# Shaping a nanobody against a DUF3343 protein

The target, a DUF3343 domain-containing protein from a Christensenellaceae bacterium: MKEELSLVIAFDATSDAFAAEDVFRQNGLSGRLIPLPESISAGCGLAWRAESNLEKELTDALKSIDITSAHIYYLIL

The starting nanobody: EVQLVESGGGLVQAGESLRLSCAASGSISSFDIAGWYRQPPGKQREGVAAILASGQTVYAESVKGRFAISKANAKNTVYLQMNSLRPEDTAVYYCKVTIGRDEYWGQGTQVTVSS

Structure prediction before any mutation:
């Protein structure tokens, strides 16, 4: 697997991770759930991995379902 | 290619239990995430539970304490034990597995909980 800069969203709650996946899919936003990378010390064990240029689209989608505890990282994965 | 087959659905009364199984054809022992999703009548599909390769489990808040996800690597099978079922748990339940960048979905099994 080639390493590349990726946008990673960590969630405080598992329900937020599942809700985020749902809303991202509904909005046609690419990405997938991954296990929380070990470099991220806090989170529910699930994270969303997406292309690094999607921050605005992803954060807008999260806002539309009132998710306010998501944490954004840029990681080489 | 991984194929997933769900089984164990059915009609039960509120308060009863069901155990769903998701059997994989092919090599599932190295999955990154295995999970259960459900689609209630007239609603969008929603995540229910997941189990990571490490054995860590995660749950949607609506099922925490009632549902338990597990796996049997020797049988290439993921399970969802559903206790204290409620009418609002009525849905088609789908198994999903992720391996790297690939996602595989089952065809679904119907669970109906009567009041």
């Amino acid at each position: 697997m080639k390493e590349e800069l990726s946008l990673v969203i960590a969630f405080d709650a598992t329900s937020d991770a599942f809700a985020a996946e749902d809303v991202f899919r509904q909005n046609g936003l690419s990405g997938r759930l991954i296990p929380l990378p070990e470099s991220i010390s806090a989170g529910c064990g699930l994270a969303w991995r997406a292309e690094s240029n999607l921050e605005k689209e992803l954060t807008d989608a999260l806002k539309s379902i009132d998710i306010t505890s998501a944490h954004i990282y840029y990681l080489i994965l | 290619e991984v194929q997933l087959v769900e089984s164990g659905g059915g009609l039960v009364q509120a308060g009863e239990s069901l155990r769903l199984s998701c059997a994989a054809s092919g090599s599932i022992s190295s999955f990154d995430i295995a999970g259960w999703y459900r689609q209630p009548p007239g609603k969008q599909r929603e995540g229910v539970a997941a189990i990571l390769a490490s054995g860590q489990t995660v749950y949607a808040e609506s099922v925490k304490g009632r549902f338990a996800i597990s796996k049997a690597n020797a049988k290439n099978t993921v399970y969802l034990q559903m206790n204290s079922l409620r009418p609002e748990d009525t849905a088609v339940y789908y198994c999903k597995v992720t391996i790297g960048r690939d996602e595989y979905w089952g065809q679904g099994t119907q669970v109906t909980v009567s009041s």

The site combines a helical face of the target, bearing Thr14, Ser15, Phe18, Glu21, Arg25 and Gln26, with strand residues Arg32 to Pro35 and Leu46, and the loop residue Gly45. Numbering runs sequentially along each chain, without an antibody scheme.

At the start, the binder's CDR1 rests on the target's Leu33 to Pro35, and CDR2 on Thr14 and Leu46. In CDR3, Lys96 and Glu103 form salt bridges with the target's Glu21 and Arg25, respectively. From the framework, Tyr37 lies against the target's Phe18 and hydrogen-bonds to Glu21.

All structures and binding outcomes here are computed predictions, not measurements. Every substitution is in the binder, and each mutant is built from and compared with the incumbent, the best design so far.

## Alanine 53 to serine, threonine 98 to serine

What follows from placing a serine in both CDR2 and CDR3?

The modelled interaction gets stronger, and this mutant becomes the incumbent. Neither original residue holds a steady contact. Ser53 now grazes the target's Pro35, while Ser98 remains unengaged. So small a change hardly explains the gain, and neither substitution can be credited alone.

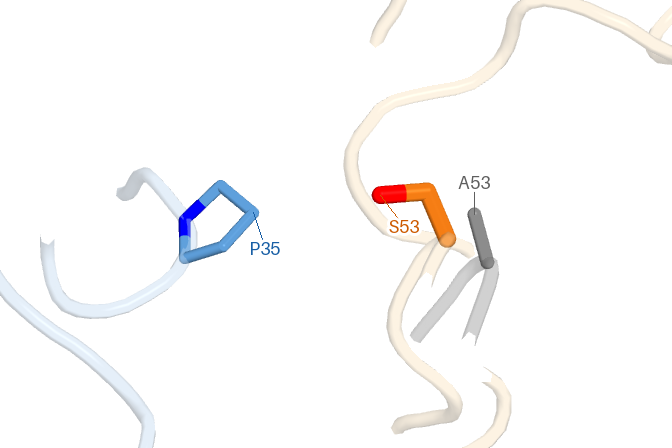
Alanine 53 to serine beside the target's Pro35, with the old side chain gray, the new one orange and target residues blue. Throughout, dashed lines are the polar contacts of just the one model drawn; a bond that most other predictions lack is treated as absent in the text.

## Arginine 101 to tyrosine

How does an aromatic ring fare in place of this CDR3 charge?

Computed binding goes down. Arg101 sits near the like charge of the target's Arg32. Tyrosine removes that pairing, packs against Met1 and Arg32, and hydrogen-bonds to Lys2's backbone and, through its own backbone, to Arg32. However, the binder's Tyr37 loses its packing on the target's Phe18, a loss that may outweigh the new contacts.

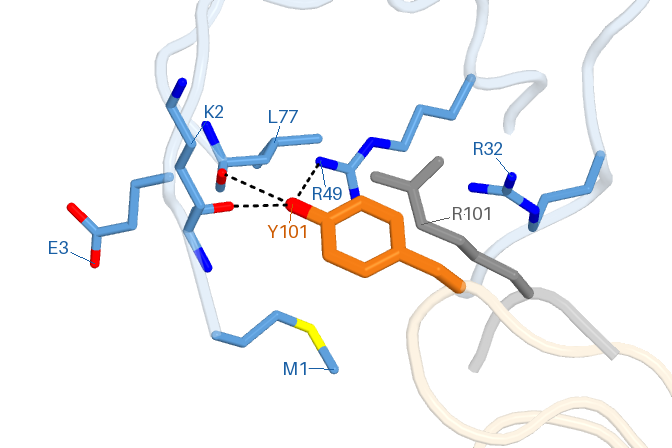
Arginine 101 to tyrosine, with target residues including Met1, Lys2 and Arg32.

## Glycine 100 to leucine

What happens when this CDR3 glycine acquires a side chain?

Predicted affinity falls. Leucine keeps glycine's backbone hydrogen bond to the target's Arg32 but adds no contact. Elsewhere, the binder's Leu52 stops packing against the target's Gly45, and the binder's Arg101 moves away from Arg32. Glycine may allow a loop shape that leucine disfavors.

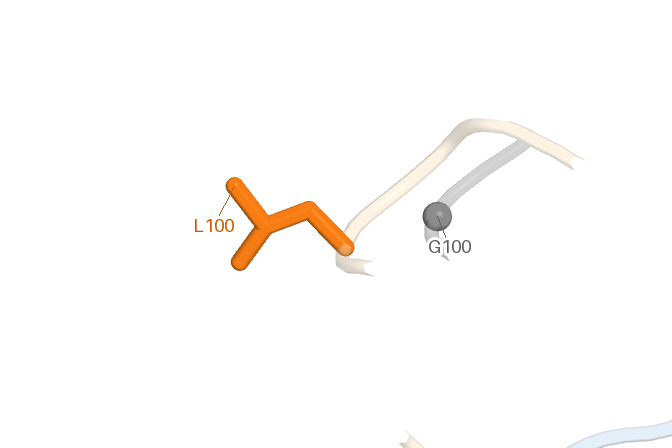
Glycine 100 to leucine, with no target residue near enough to draw.

## Glutamine 56 to tyrosine, valine 58 to glutamine

What does this pair of CDR2 substitutions do?

It is predicted to destabilize the complex. Tyr56 loses glutamine's faint contact with the target's Cys44 and Gly45. Gln58 still lies against Thr14 and adds hydrogen bonds to it and to Gly45's backbone, but gives up valine's packing on Leu46. Polar bonds may repay that hydrophobic contact poorly, though either substitution could be responsible.

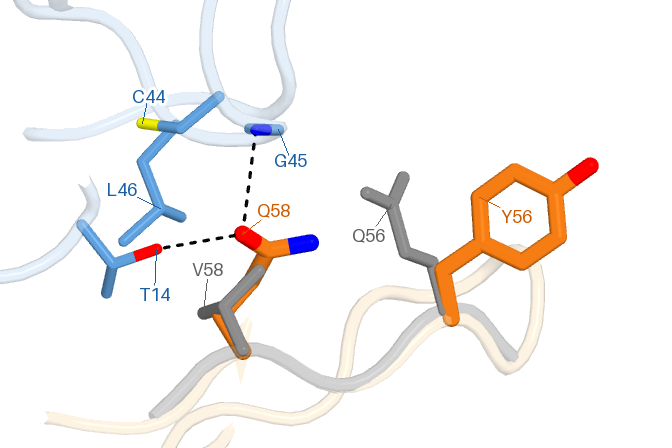
Valine 58 to glutamine and glutamine 56 to tyrosine, near the target's Thr14, Cys44, Gly45 and Leu46.

## Tyrosine 59 to aspartate, glycine 100 to leucine, arginine 101 to serine, glutamate 103 to arginine

How does the complex respond to redistributed charges in CDR2 and CDR3?

The modelled interaction gets much weaker, and no reliable arrangement emerges. In the incumbent, Tyr59 skims the target's Thr14, while Gly100 and Arg101 lie by Arg32. Glu103 sits near the target's Glu21 and began paired with Arg25, which an arginine could repel. That is one possible cause, alongside the already unfavorable Leu100.

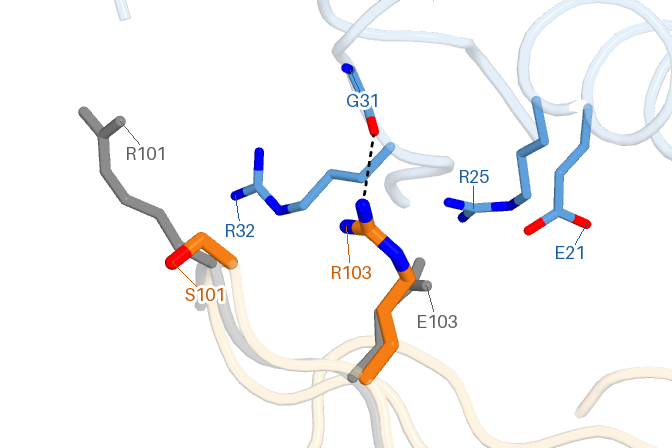
Glutamate 103 to arginine and arginine 101 to serine, with the target's Glu21, Arg25, Gly31 and Arg32.

## Serine 53 to valine, tyrosine 59 to leucine

What is the effect of two aliphatic side chains in CDR2?

Computed binding drops. Val53 loses serine's light touch on the target's Pro35. Leu59 brushes Thr14, as tyrosine does, and also Phe18. Neither gains substantial packing, and these marginal shifts leave the decline largely unexplained.

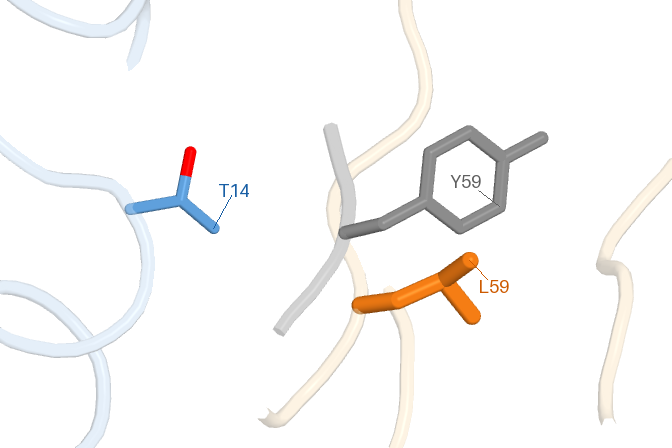
Tyrosine 59 to leucine beside the target's Thr14.

## Valine 58 to leucine

What difference does one extra carbon make at this CDR2 position?

Predicted affinity rises sharply, making this mutant the incumbent. Leucine retains valine's packing against the target's Thr14 and Leu46 and extends it to Gly45, while the binder's Leu52 loosens there. Glycine has no side chain to cover its backbone, so the longer leucine plausibly fills space that valine cannot reach.

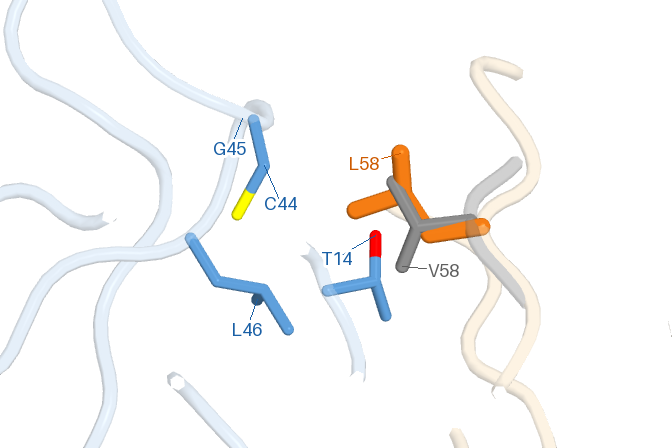
Valine 58 to leucine among the target's Thr14, Cys44, Gly45 and Leu46.

## Isoleucine 33 to proline, tyrosine 59 to lysine, arginine 101 to aspartate, glutamate 103 to aspartate

How does a CDR1 proline fare alongside three charged replacements?

The modelled interaction weakens. The binder's Ile33 covers the target's Leu33, Ile34, Pro35 and Leu46, whereas proline keeps only Leu46. Lys59 still just reaches Thr14. Asp101 trades arginine's salt bridge with the target's Glu4 for a backbone hydrogen bond to Arg32, and Asp103 pairs with Arg32 as well as Arg25. The binder's Leu52 gains packing on Pro35, but the hydrophobic cover lost at position 33 may matter more.

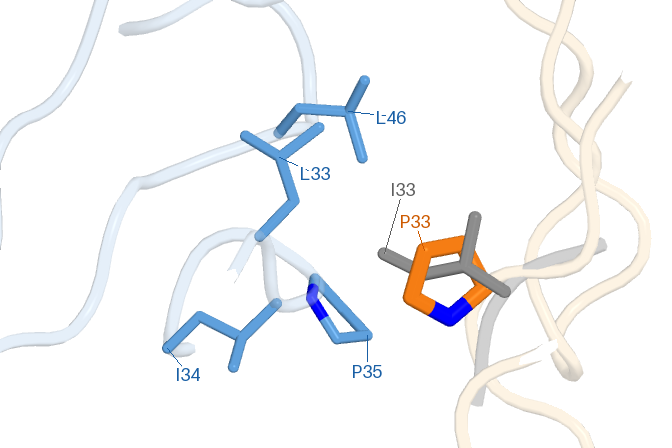
Isoleucine 33 to proline, facing the target's Leu33, Ile34, Pro35 and Leu46.

## Isoleucine 33 to valine, alanine 50 to glutamine, leucine 58 to arginine, lysine 96 to arginine

What comes of these substitutions across all three loops?

Computed binding goes down steeply, leaving the binder's placement uncertain. Valine shortens the side chain covering the target's strand, glutamine enlarges one beside Phe18, and Arg58 brings charge to the patch around Leu46. Arg96 keeps the charge that pairs with Glu21 but changes its geometry. Any of these could contribute.

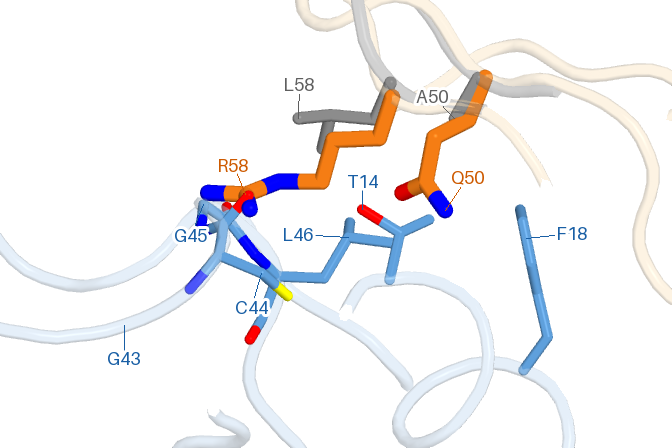
Leucine 58 to arginine and alanine 50 to glutamine, laid onto the incumbent's pose near the target's Thr14, Phe18, Gly45 and Leu46.

## Isoleucine 33 to valine, leucine 52 to tyrosine, tyrosine 59 to lysine, glycine 100 to methionine

What results when a shorter CDR1 side chain accompanies these CDR2 and CDR3 substitutions?

Predicted affinity falls a long way, with no dependable docking. The incumbent's Leu52 lightly meets the target's Pro35, Gly45 and Leu46, where tyrosine might crowd the surface. Val33 could thin the neighboring packing, Met100 could restrict CDR3, and Lys59 alters a marginal contact with Thr14. Their effects cannot be separated.

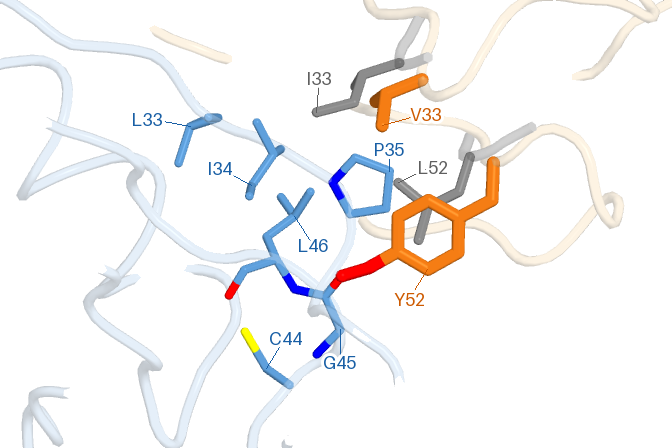
Isoleucine 33 to valine and leucine 52 to tyrosine, with the target's Leu33 to Pro35 and Cys44 to Leu46.

## Isoleucine 33 to phenylalanine, alanine 50 to tyrosine, glutamine 56 to aspartate, leucine 58 to serine

How do two aromatic rings and two small polar residues affect CDR1 and CDR2?

They are predicted to destabilize the complex severely, and its geometry is unresolved. The rings may be too bulky where isoleucine meets the target's strand and alanine skirts Phe18. Serine probably cannot replace leucine's cover of Leu46, and Asp56 adds charge near Cys44 and Gly45. No single cause is isolated.

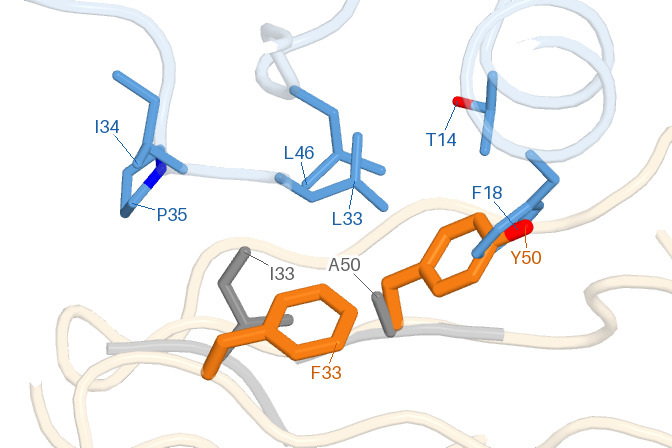
Isoleucine 33 to phenylalanine and alanine 50 to tyrosine, overlaid on the incumbent's pose with target residues including Phe18, Leu33, Pro35 and Leu46.

## Isoleucine 33 to arginine

What does a long, charged side chain do at this CDR1 position?

The modelled interaction becomes far weaker, and the binder finds no convincing position. Isoleucine rests on the target's nonpolar Leu33, Ile34, Pro35 and Leu46. Arginine probably suits that surface poorly in both shape and charge, and here one substitution is enough to cause the loss.

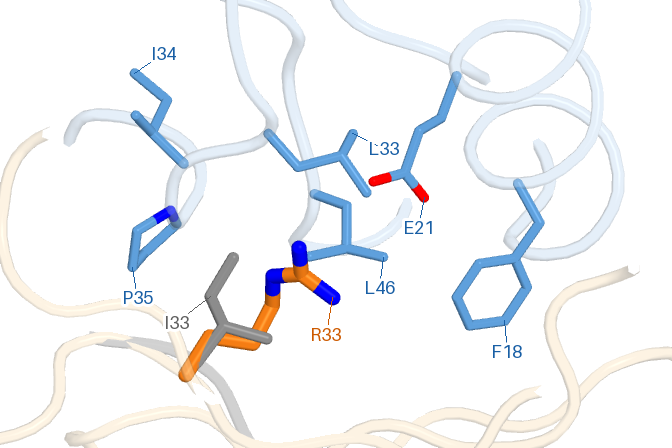
Isoleucine 33 to arginine, superimposed on the incumbent's pose near the target's Phe18, Glu21, Leu33 to Pro35 and Leu46.

## Aspartate 102 to alanine

What happens when this CDR3 acid is removed?

Computed binding is essentially unchanged, and the incumbent stays. Neither aspartate nor alanine steadily contacts the target, which suggests that this charge contributes little.

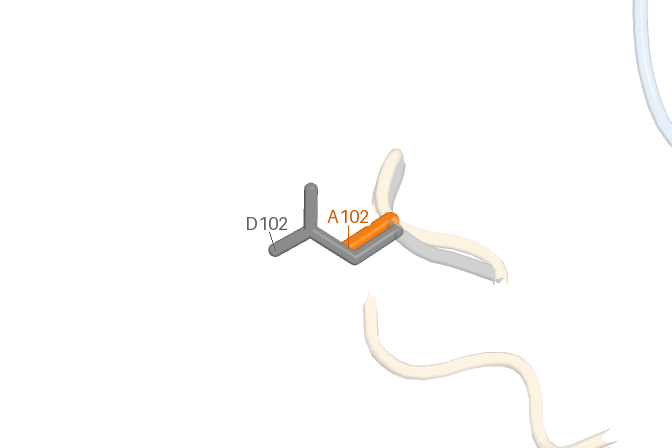
Aspartate 102 to alanine, with no target residue within drawing range.

## Aspartate 32 to glutamate, leucine 52 to valine, tyrosine 59 to asparagine, arginine 101 to proline

How does a longer CDR1 acid fare with these CDR2 and CDR3 substitutions?

The combination is predicted to stabilize the complex and becomes the incumbent. The binder's Glu32 keeps aspartate's packing on the target's Pro35 and gains a salt bridge to the target's Arg32. Pro101 removes a like charge near that arginine, at the cost of the bridge to Glu4. Val52 settles against Pro35, which leucine only grazes. Asn59 still skims Thr14, while the binder's Leu58 loses its packing there. Better charge matching around Arg32 is a plausible explanation, but the credit belongs to the group.

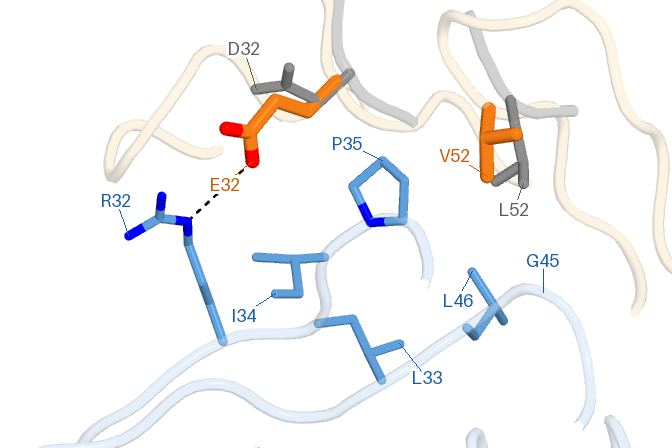
Aspartate 32 to glutamate and leucine 52 to valine, with the target's Arg32 to Pro35, Gly45 and Leu46.

## Valine 52 to tyrosine, serine 53 to arginine, leucine 58 to tryptophan, glutamate 103 to aspartate

What follows from enlarging three CDR2 residues and shortening a CDR3 acid?

Predicted affinity plunges, and no trustworthy pose remains. The incumbent's Val52 and Ser53 lie by the target's Pro35, and its Leu58 covers Gly45 and Leu46. Larger residues may overfill this area. Aspartate at 103 keeps the Arg25 bridge in an earlier mutant, making crowding the likelier, though unproven, cause.

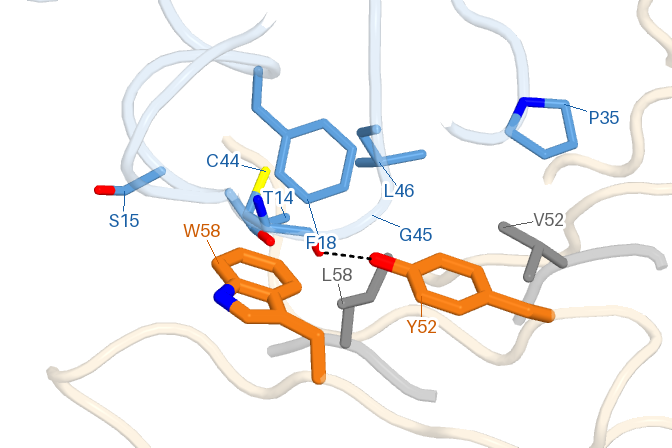
Leucine 58 to tryptophan and valine 52 to tyrosine, near target residues including Thr14, Phe18, Pro35 and Leu46.

## Isoleucine 33 to glycine

What happens with no side chain at this CDR1 position?

Computed binding goes down dramatically. Isoleucine's contacts with the target's Leu33, Ile34, Pro35 and Leu46 all disappear. Together with the arginine result, this suggests that the position needs well-fitted hydrophobic bulk.

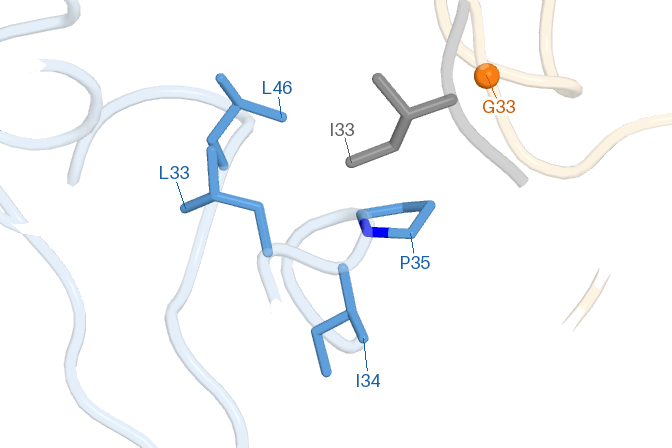
Isoleucine 33 to glycine, opposite the target's Leu33, Ile34, Pro35 and Leu46.

## Leucine 58 to asparagine

How does a polar residue of similar shape compare in CDR2?

The modelled interaction gets weaker. Asparagine keeps leucine's contacts with the target's Gly45 and Leu46, adds Thr14, and hydrogen-bonds to Gly45's backbone. Meanwhile, the binder's Ile33 loses its packing on Leu46. Burying an amide means stripping away its water, a cost the new bond may not repay.

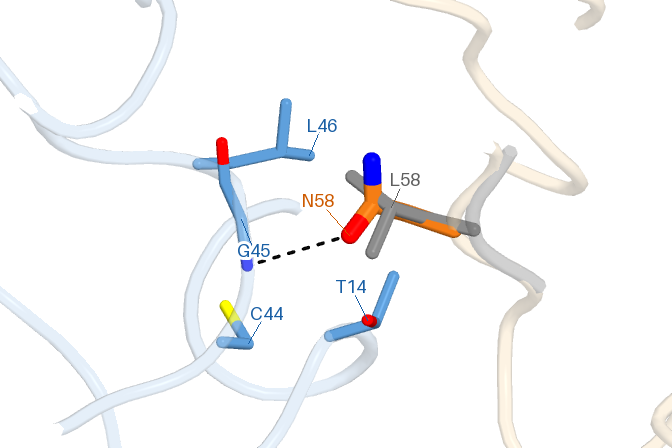
Leucine 58 to asparagine beside the target's Thr14, Cys44, Gly45 and Leu46.

## What the target wants from a binder

The best design overall carries Glu32, Val52, Ser53, Leu58, Asn59, Ser98 and Pro101. Its predicted binding is far stronger than the start's, and its interface is modelled with confidence.

Its sequence: EVQLVESGGGLVQAGESLRLSCAASGSISSFEIAGWYRQPPGKQREGVAAIVSSGQTLNAESVKGRFAISKANAKNTVYLQMNSLRPEDTAVYYCKVSIGPDEYWGQGTQVTVSS

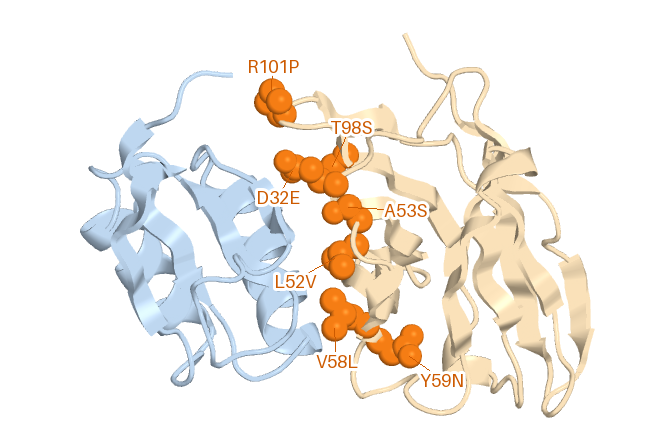
The final complex, with the target pale blue, the binder pale orange and side chains that differ from the start as orange spheres.

The predictions favor medium-sized aliphatic side chains at two binder positions: isoleucine at 33, covering the target's Leu33 to Pro35 and Leu46, and leucine at 58, covering Gly45 and Leu46. Single substitutions support both. Glutamate at 32 facing the target's Arg32, valine at 52 against Pro35 and proline at 101 are favored only as part of a group. Glycine is preferred over leucine at 100, where the backbone bonds to Arg32.

Along the helical face, the modelled binder pairs Lys96 with the target's Glu21 and Glu103 with Arg25. Its Tyr37 meets Phe18 and Glu21, and its Gln44 and Glu61 hydrogen-bond to Gln26 and Ser15, respectively. None of these is tested alone.

The predictions argue against charging or emptying position 33, making 58 polar and, less certainly, crowding CDR2 with large side chains. They do not favor extra hydrogen bonds that come at the expense of hydrophobic packing.